Nanobody mutants against homoserine kinase

The target, homoserine kinase: MGWEGLWQWGDDVARLEPLAEGVANDVWTVRVGGRVAVGRLGVRSDADLAWETGLLGHLHRAGLTVPVPIPTVDGRLFAAGLVVMTHVEGGPPETRDDWRRVAETLHKLHRLTRDWPQRPGWRSSGDLLHAETGTRIDLRAMPPEGVARCRAAWARLVGRPTCVVHGDLNPGNVRMTGERVALIDWDESRVDVPELDLVLPDNAAGLDDGLYDVAAQASAAWEAAVCWEDDYAVRRLAEVRAR

The starting nanobody, numbered sequentially along its chain: EVQLVESGGGLVQPGGSLRLSCAASGRISSFQNLAWYRQAPGKGRELVAGISWNGITSYADSVKGRFTISRDNAKNTLYLQMNSLRPEDTAVYYCAASLGSSSYRWYRNENAFKYWGQGTLVTVSS

This is the structural model for those sequences.
Amino acid sequence: MGWEGLWQWGDDVARLEPLAEGVANDVWTVRVGGRVAVGRLGVRSDADLAWETGLLGHLHRAGLTVPVPIPTVDGRLFAAGLVVMTHVEGGPPETRDDWRRVAETLHKLHRLTRDWPQRPGWRSSGDLLHAETGTRIDLRAMPPEGVARCRAAWARLVGRPTCVVHGDLNPGNVRMTGERVALIDWDESRVDVPELDLVLPDNAAGLDDGLYDVAAQASAAWEAAVCWEDDYAVRRLAEVRAR
Amino acid sequence: EVQLVESGGGLVQPGGSLRLSCAASGRISSFQNLAWYRQAPGKGRELVAGISWNGITSYADSVKGRFTISRDNAKNTLYLQMNSLRPEDTAVYYCAASLGSSSYRWYRNENAFKYWGQGTLVTVSS
């Protein structure tokens, strides 16, 4: 079906400009219904897409600013791996106050999703203490010492409450409009420990220093595992202490 | 709109040093990734060094141990300290910035860098 499936959103549809290319998703601005929106095409299952679009609807109804799925002409929220969502305006966070507001928004996300079911096919950092694979992670491809270090880092967060995490907090996935915060690009979102979302510039979430360090190492371990095939992963693993 | 302007290029003898600067019109702390690329005559553009928003640096094998990327958020400037320069370092050097995509995949995708400077020429010659 590919991008030609965009016709399911109406007669006057088009791809406009690419936003990102990657292994999992092809992302473009698109025109649908006379407006500019964001299209994402990937190989994710219907169950995964239903989880994501359901989550975004829930967050939107609860007052968070997120991309909102635009239904097909016959009312579906995705079709054949293609999802279309509202374009979210704004610039990146720039000030210490901006990042404090991001932290507040993340706390709301985490509270709203305390009992949310896990994303189909995904495993949390806690699950990977015993499992060797999960969506996008294959610990068998890593050196055994590296795996042991990653698991030690994740184990320090075991027993903490879980919720939906955004999973990829960086300046490029935030849109500021004045004091309003929007979170975009939920491709890495899953149920996990919220501390993985809270390693922010200048410790804007206000974690005590010990917890900040634990969360930072667990986050580095996650990134090392998820992208092990490249140089970035090796450098992130180097930040994870042996003990 | 973000503007990037490089400076500090010039003619230097082998073994010498140069420091390149990249001034940004927007806050560099807001960029997902910042990088230096270079393009030698007749060759493709290649990554020299990168720094992610969370401070992770990466270097091309050919410059490791000789070049250091850094940023100064207060001065809104990206730097490349280039030591022990060699004739093969001769190129136009470009500053690049990205607002989007994942931190851990930027090394693989030059196209993720949406903002580019005009370049500054470095010539290493006796």

All structures and binding outcomes here are computed predictions, not measurements.

Problem 1. Binder Ile56 rests on target Tyr232, Arg235 and Arg236, binder Ser58 grazes target Asp231, and binder Tyr104 lies against target Glu223, Val226 and Cys227. Does combining Ile56 to Ser, Ser58 to Leu and Tyr104 to Phe weaken or strengthen association? Solution. It weakens predicted association, so the starting design stays. No reliable pose emerges. Losing a hydrophobic side chain or the tyrosine hydroxyl could matter, but the effects cannot be separated.

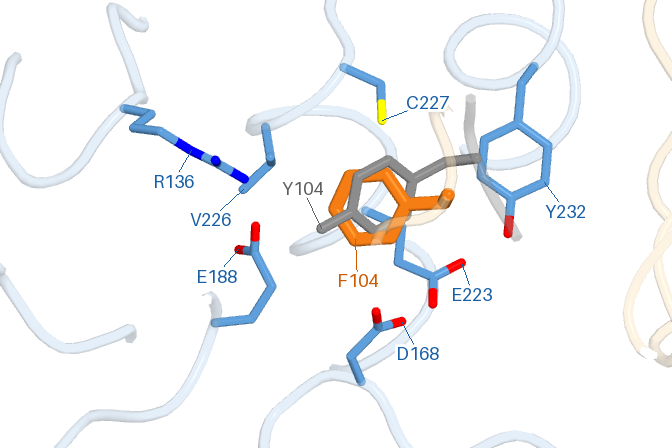
Binder Tyr104 to Phe near target Glu223, Val226 and Cys227, with the old side chain gray, the new orange and target residues blue. Dashes in these pictures mark polar contacts in a single prediction; the text follows the consensus of the predictions, so the two can differ.

Problem 2. In CDR3, binder Leu99 touches target Pro92 and shares a backbone hydrogen bond with target Gly172, while binder Arg105 brushes target Val23. How do Leu99 to Ser and Arg105 to Tyr alter recognition? Solution. Predicted recognition worsens, and the mutant is dropped. Its placement is uncertain, though serine may be too small and polar to cover the proline.

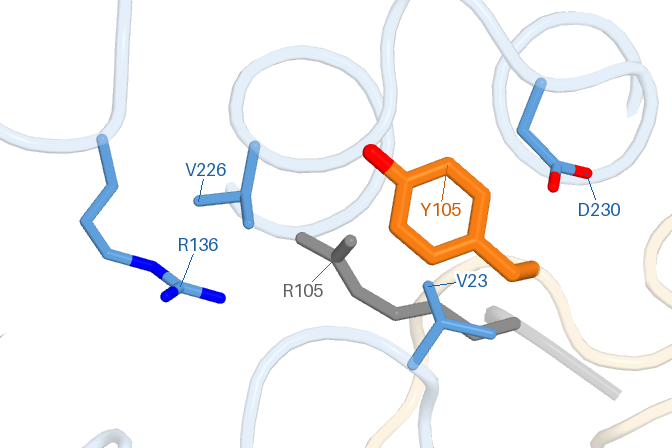
Binder Arg105 to Tyr near target Val23, Arg136 and Asp230.

Problem 3. Binder Trp53 sits on target Asn170, Pro171 and Pro201, the backbone of binder Thr57 hydrogen-bonds to target Arg235, and binder Tyr107 meets target Tyr232. Would a mutant with Trp53 to Met, Thr57 to Asp and Tyr107 to Phe outcompete the starting design? Solution. No, it is predicted to lose and is discarded. Its contacts are unresolved. One possible cost is removing the broad tryptophan ring, which suits proline surfaces.

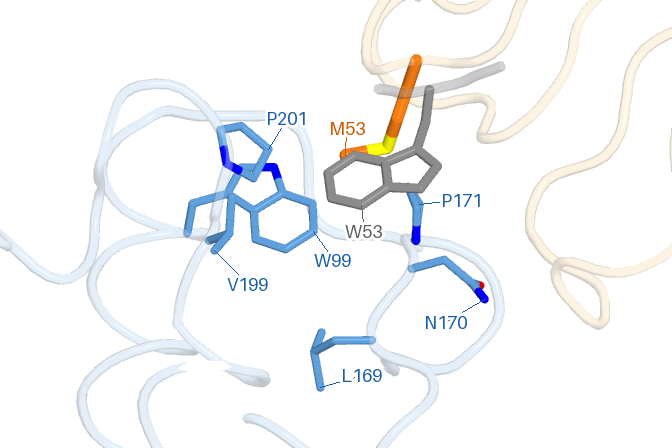
Binder Trp53 to Met near target Asn170, Pro171 and Pro201.

Problem 4. Binder Ser30 touches target Pro92 and hydrogen-bonds to the target Pro93 backbone, binder Gln32 meets target Asn170, and binder Ile56 lies on the target's Tyr232 helix. What do Ser30 to Tyr, Gln32 to His and Ile56 to Trp do to affinity? Solution. They reduce predicted affinity, and none is kept. The rings may crowd the interface, but there is no dependable structure to check.

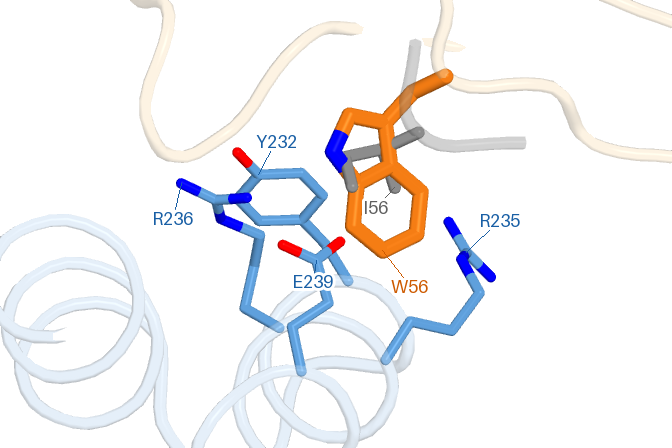
Binder Ile56 to Trp near target Tyr232, Arg235 and Arg236.

Problem 5. Binder Ser30 adjoins target Pro92 and Pro93, binder Phe31 has no lasting contact, and binder Gly100 skims target Gly172. Do Ser30 to Glu, Phe31 to Val and Gly100 to Ile damage binding? Solution. They do; modelled binding suffers, and the starting design stands. No clear pose is found, so repulsion from target Glu94 and crowding at the former glycine remain guesses.

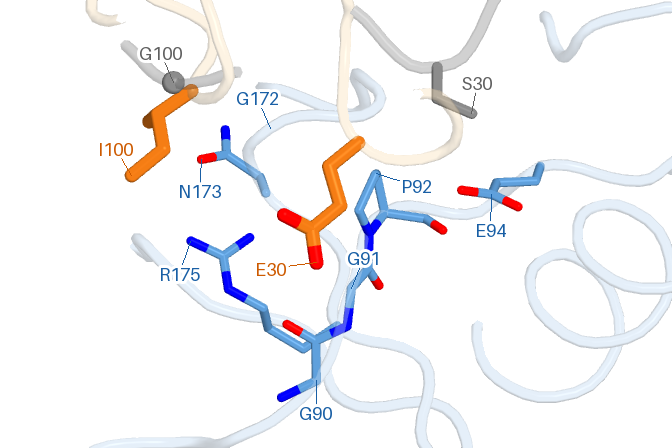
Binder Ser30 to Glu and Gly100 to Ile, overlaid on the earlier pose near target Pro92, Glu94 and Gly172.

Problem 6. Binder Phe31 lacks a steady partner, binder Tyr104 leans on the target's Glu223 helix, and binder Arg105 just reaches target Val23. Before they go on an order sheet, do Phe31 to Trp, Tyr104 to Gly and Arg105 to Gly hurt binding? Solution. Yes, predicted binding suffers, so they are left out. The mutant cannot be placed reliably. Adjacent glycines plausibly remove contact surface and loosen CDR3.

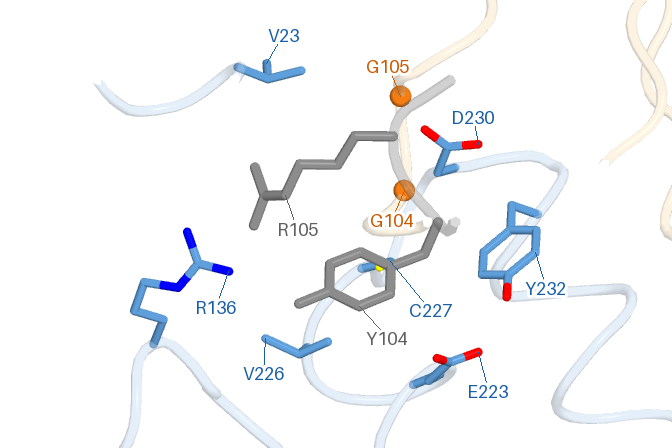
Binder Tyr104 to Gly and Arg105 to Gly near target Val23, Glu223 and Cys227.

Problem 7. Binder Ile56, in CDR2, contacts target Tyr232, Arg235 and Arg236. Does Ile56 to Val weaken or strengthen association? Solution. It is predicted to do neither, and isoleucine stays. Valine reaches the same residues, although binder Tyr104 loses target Glu223. The smaller branched hydrophobic side chain apparently suffices.

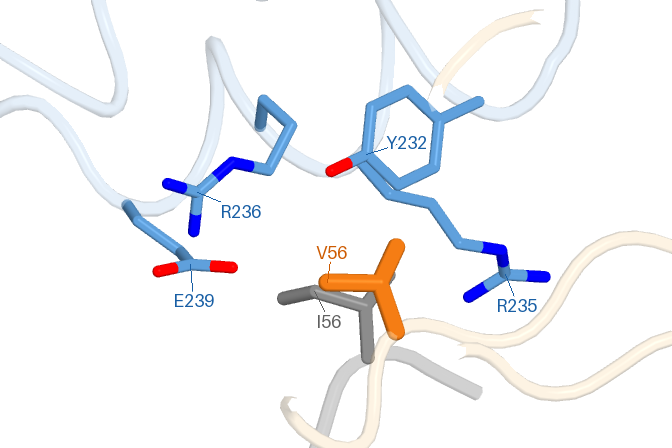
Binder Ile56 to Val near target Tyr232, Arg235 and Arg236.

Problem 8. Binder Arg27 lies against target Glu94, binder Gly100 grazes target Gly172, and binder Arg108 has no consistent contact. How do Arg27 to Lys, Gly100 to Leu and Arg108 to Val alter recognition? Solution. Modelled recognition worsens, and the mutant is set aside without a trustworthy pose. Both mutants that enlarge Gly100 lose, suggesting limited room there, though neither isolates that change.

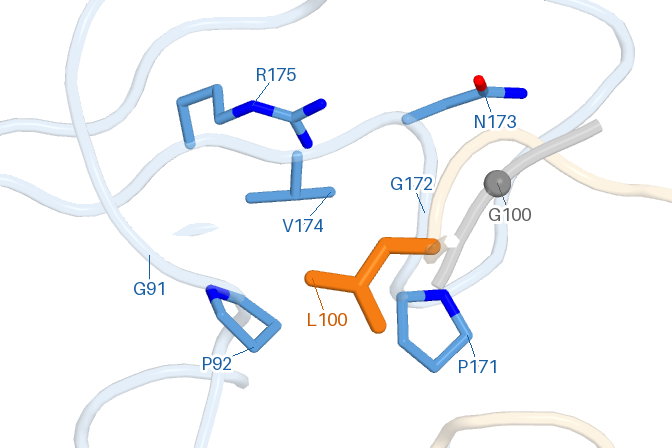
Binder Gly100 to Leu, overlaid on the earlier pose near target Pro92, Gly172 and Asn173.

Problem 9. Binder Ile56 still lies on target Tyr232, Arg235 and Arg236. Would the Ile56 to Thr mutant outcompete the starting design? Solution. No, it is expected to lose and is not kept. Its contacts are uncertain. Threonine resembles the tolerated valine in shape, so its hydroxyl is the likely liability against an aromatic ring and the arginines' hydrocarbon stems.

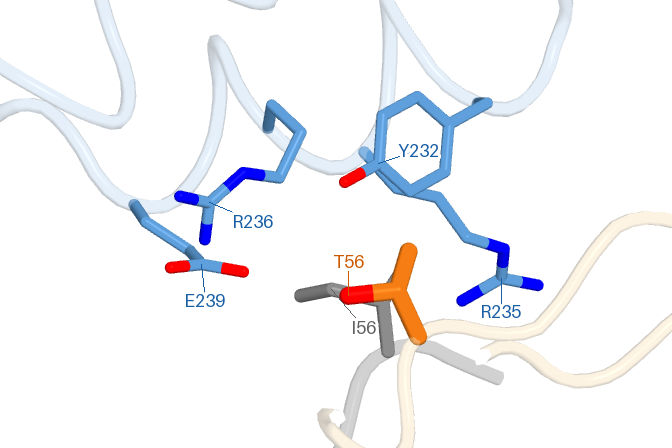
Binder Ile56 to Thr near target Tyr232, Arg235 and Arg236.

Problem 10. Binder Gln32, in CDR1, touches target Asn170, while binder Arg108 has no steady partner. What do Gln32 to Val and Arg108 to Lys do to affinity? Solution. They raise predicted affinity, giving the best design so far. Val32 contacts target Pro171 as well as Asn170, and Lys108 brushes target Asp230. Nonpolar contact with the proline may explain the gain, but neither mutation is tested alone.

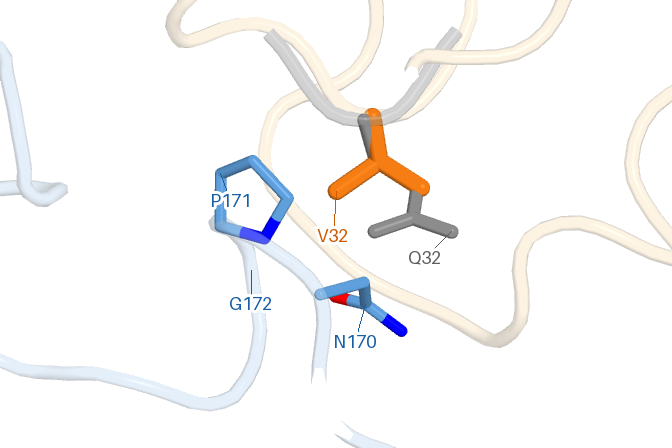
Binder Gln32 to Val near target Asn170, Pro171 and Gly172.

Problem 11. Binder Tyr104 now hydrogen-bonds to target Glu188 and rests on target Cys227 and Tyr232. Does Tyr104 to Arg damage binding? Solution. It does not; predicted binding is stable, and tyrosine stays. Arginine keeps the Cys227 and Tyr232 contacts and forms salt bridges with target Asp168, Glu188 and Glu223. The nearby positive charge of target Arg136, and the cost of stripping water from charged groups, may offset those bridges.

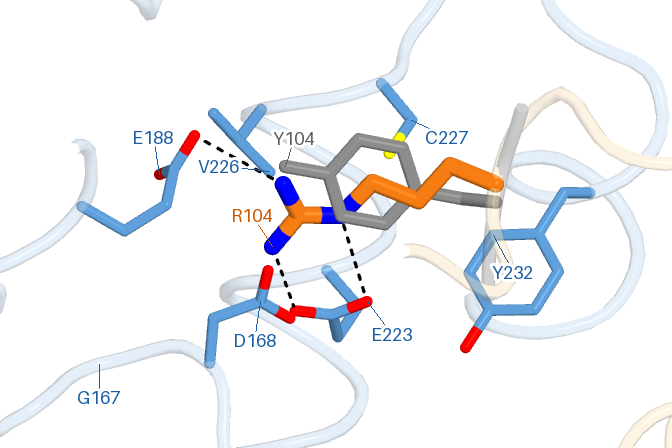
Binder Tyr104 to Arg near target Asp168, Glu188 and Glu223.

Problem 12. Binder Thr57 hydrogen-bonds to target Arg235 through both backbone and side chain. Would ordering Thr57 to Gln mean poorer binding? Solution. No, it is predicted to be essentially neutral, and threonine is retained. Glutamine keeps only the backbone bond, suggesting that the side-chain bond adds little.

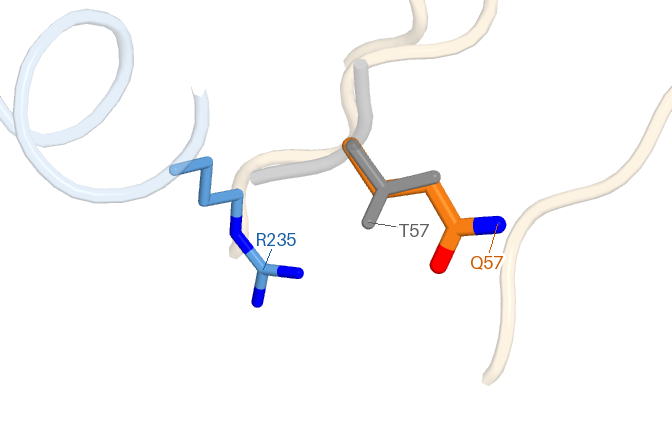
Binder Thr57 to Gln near target Arg235.

Problem 13. Binder Tyr104 contacts target Glu188, Cys227 and Tyr232, binder Arg105 touches target Val23, and binder Tyr107 hydrogen-bonds to target Asp230 and the Asp231 backbone. Does combining Tyr104 to Arg, Arg105 to Tyr and Tyr107 to Ile weaken or strengthen association? Solution. It strengthens predicted association, and all three are carried forward. Arg104 bridges to target Asp168, Glu188 and Glu223, Tyr105 spans target Val23, Cys227 and Asp230, and Ile107 meets target Asp231 and Tyr232. Binder Lys108 also gains a salt bridge with Asp231. Since Arg104 alone is neutral, the gain probably depends on its new neighbours.

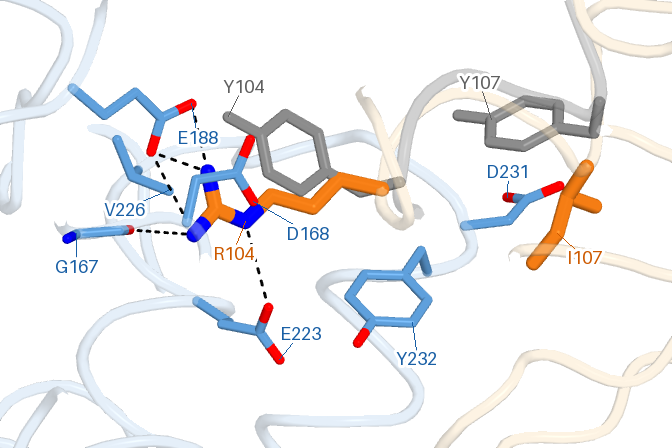
Binder Tyr104 to Arg and Tyr107 to Ile near target Asp168, Glu188, Glu223, Asp231 and Tyr232.

Problem 14. In the best design so far, binder Ile56 touches target Tyr232, Arg235 and Arg236. How does Ile56 to Val alter recognition here? Solution. Predicted recognition improves, and valine is adopted. It gives up Arg235, while binder Arg104 settles against target Glu223 and binder Trp106 reaches target Tyr232. The same mutation is neutral in the starting design, so the smaller side chain may help the remodelled CDR3 seat itself.

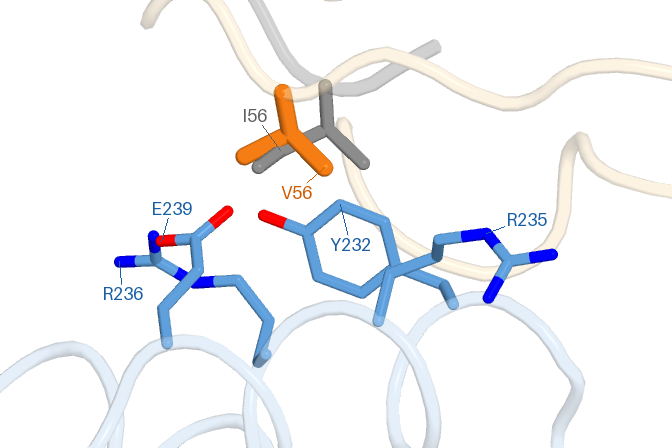
Binder Ile56 to Val near target Tyr232, Arg235 and Arg236.

Problem 15. Binder Arg104 pairs with target Asp168, Glu188 and Glu223, hydrogen-bonds to the target Gly167 backbone, and lies along target Cys227 and Tyr232. Would the Arg104 to Thr mutant outcompete the best design so far? Solution. No, it is predicted to lose by a wide margin, so arginine stays. Threonine makes no lasting contact, and binder Tyr105, Trp106 and Ile107 also lose contacts, although Tyr105 gains target Tyr232. This acidic pocket seems to need the reach of arginine or tyrosine.

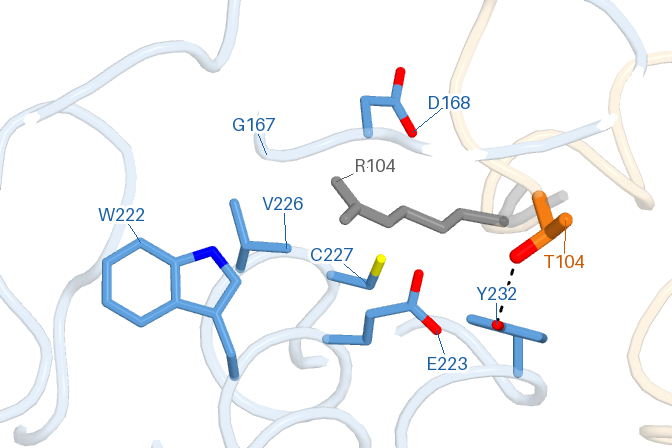
Binder Arg104 to Thr near target Gly167, Asp168 and Glu223.

Problem 16. Binder Tyr105 covers target Val23, Cys227 and Asp230 and hydrogen-bonds to target Arg136. What does Tyr105 to Arg do to affinity? Solution. It reduces predicted affinity, so tyrosine stays. Arginine loses Val23 and brings a positive charge close to Arg136, while binder Ile107 loses target Asp231 and Tyr232. These costs apparently outweigh new CDR2 contacts with target Asp231 and Arg235.

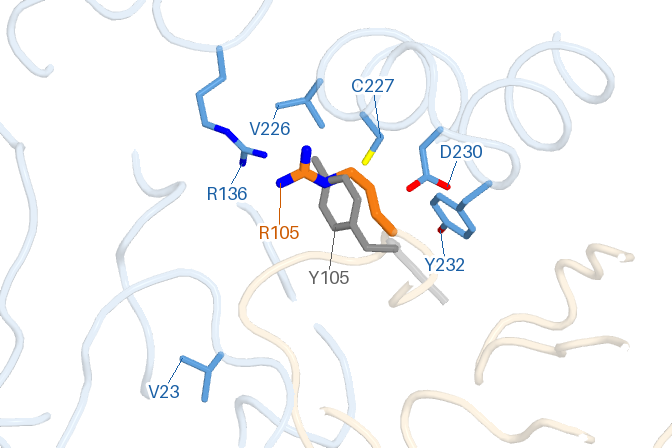
Binder Tyr105 to Arg near target Val23, Arg136 and Asp230.

The best design overall is the mutant from Problem 14: EVQLVESGGGLVQPGGSLRLSCAASGRISSFVNLAWYRQAPGKGRELVAGISWNGVTSYADSVKGRFTISRDNAKNTLYLQMNSLRPEDTAVYYCAASLGSSSRYWIKNENAFKYWGQGTLVTVSS

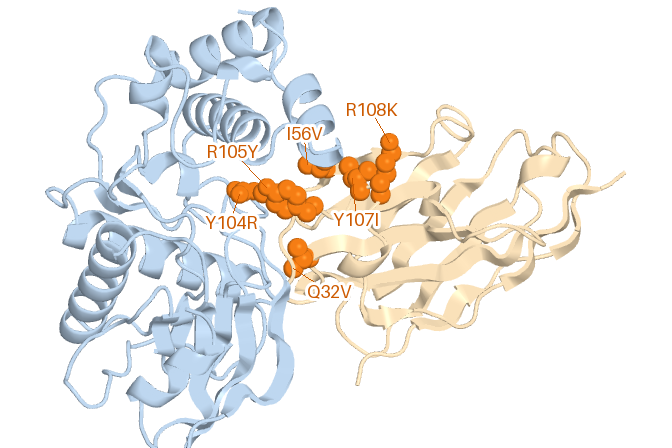
The final complex, with the target pale blue, the binder pale orange and side chains that differ from the start as orange spheres.

This binder carries Gln32 to Val, Ile56 to Val, Tyr104 to Arg, Arg105 to Tyr, Tyr107 to Ile and Arg108 to Lys. Its predicted binding is far better than the starting design's, and its interface is modelled with moderate confidence.

The predictions favor a long side chain at binder position 104, here arginine reaching target Asp168, Glu188 and Glu223. They also favor an uncharged aromatic at binder 105 beside target Arg136, and a small hydrophobic residue at binder 56 against target Tyr232 and Arg236. Binder Val32 and Trp53 cover the target's Asn170 loop, and binder Ile107 and Lys108 engage target Asp231, though none is tested alone. In the binder, the predictions argue against a short side chain at 104, positive charge at 105, polarity at 56 and, more tentatively, bulk at 30 or 100.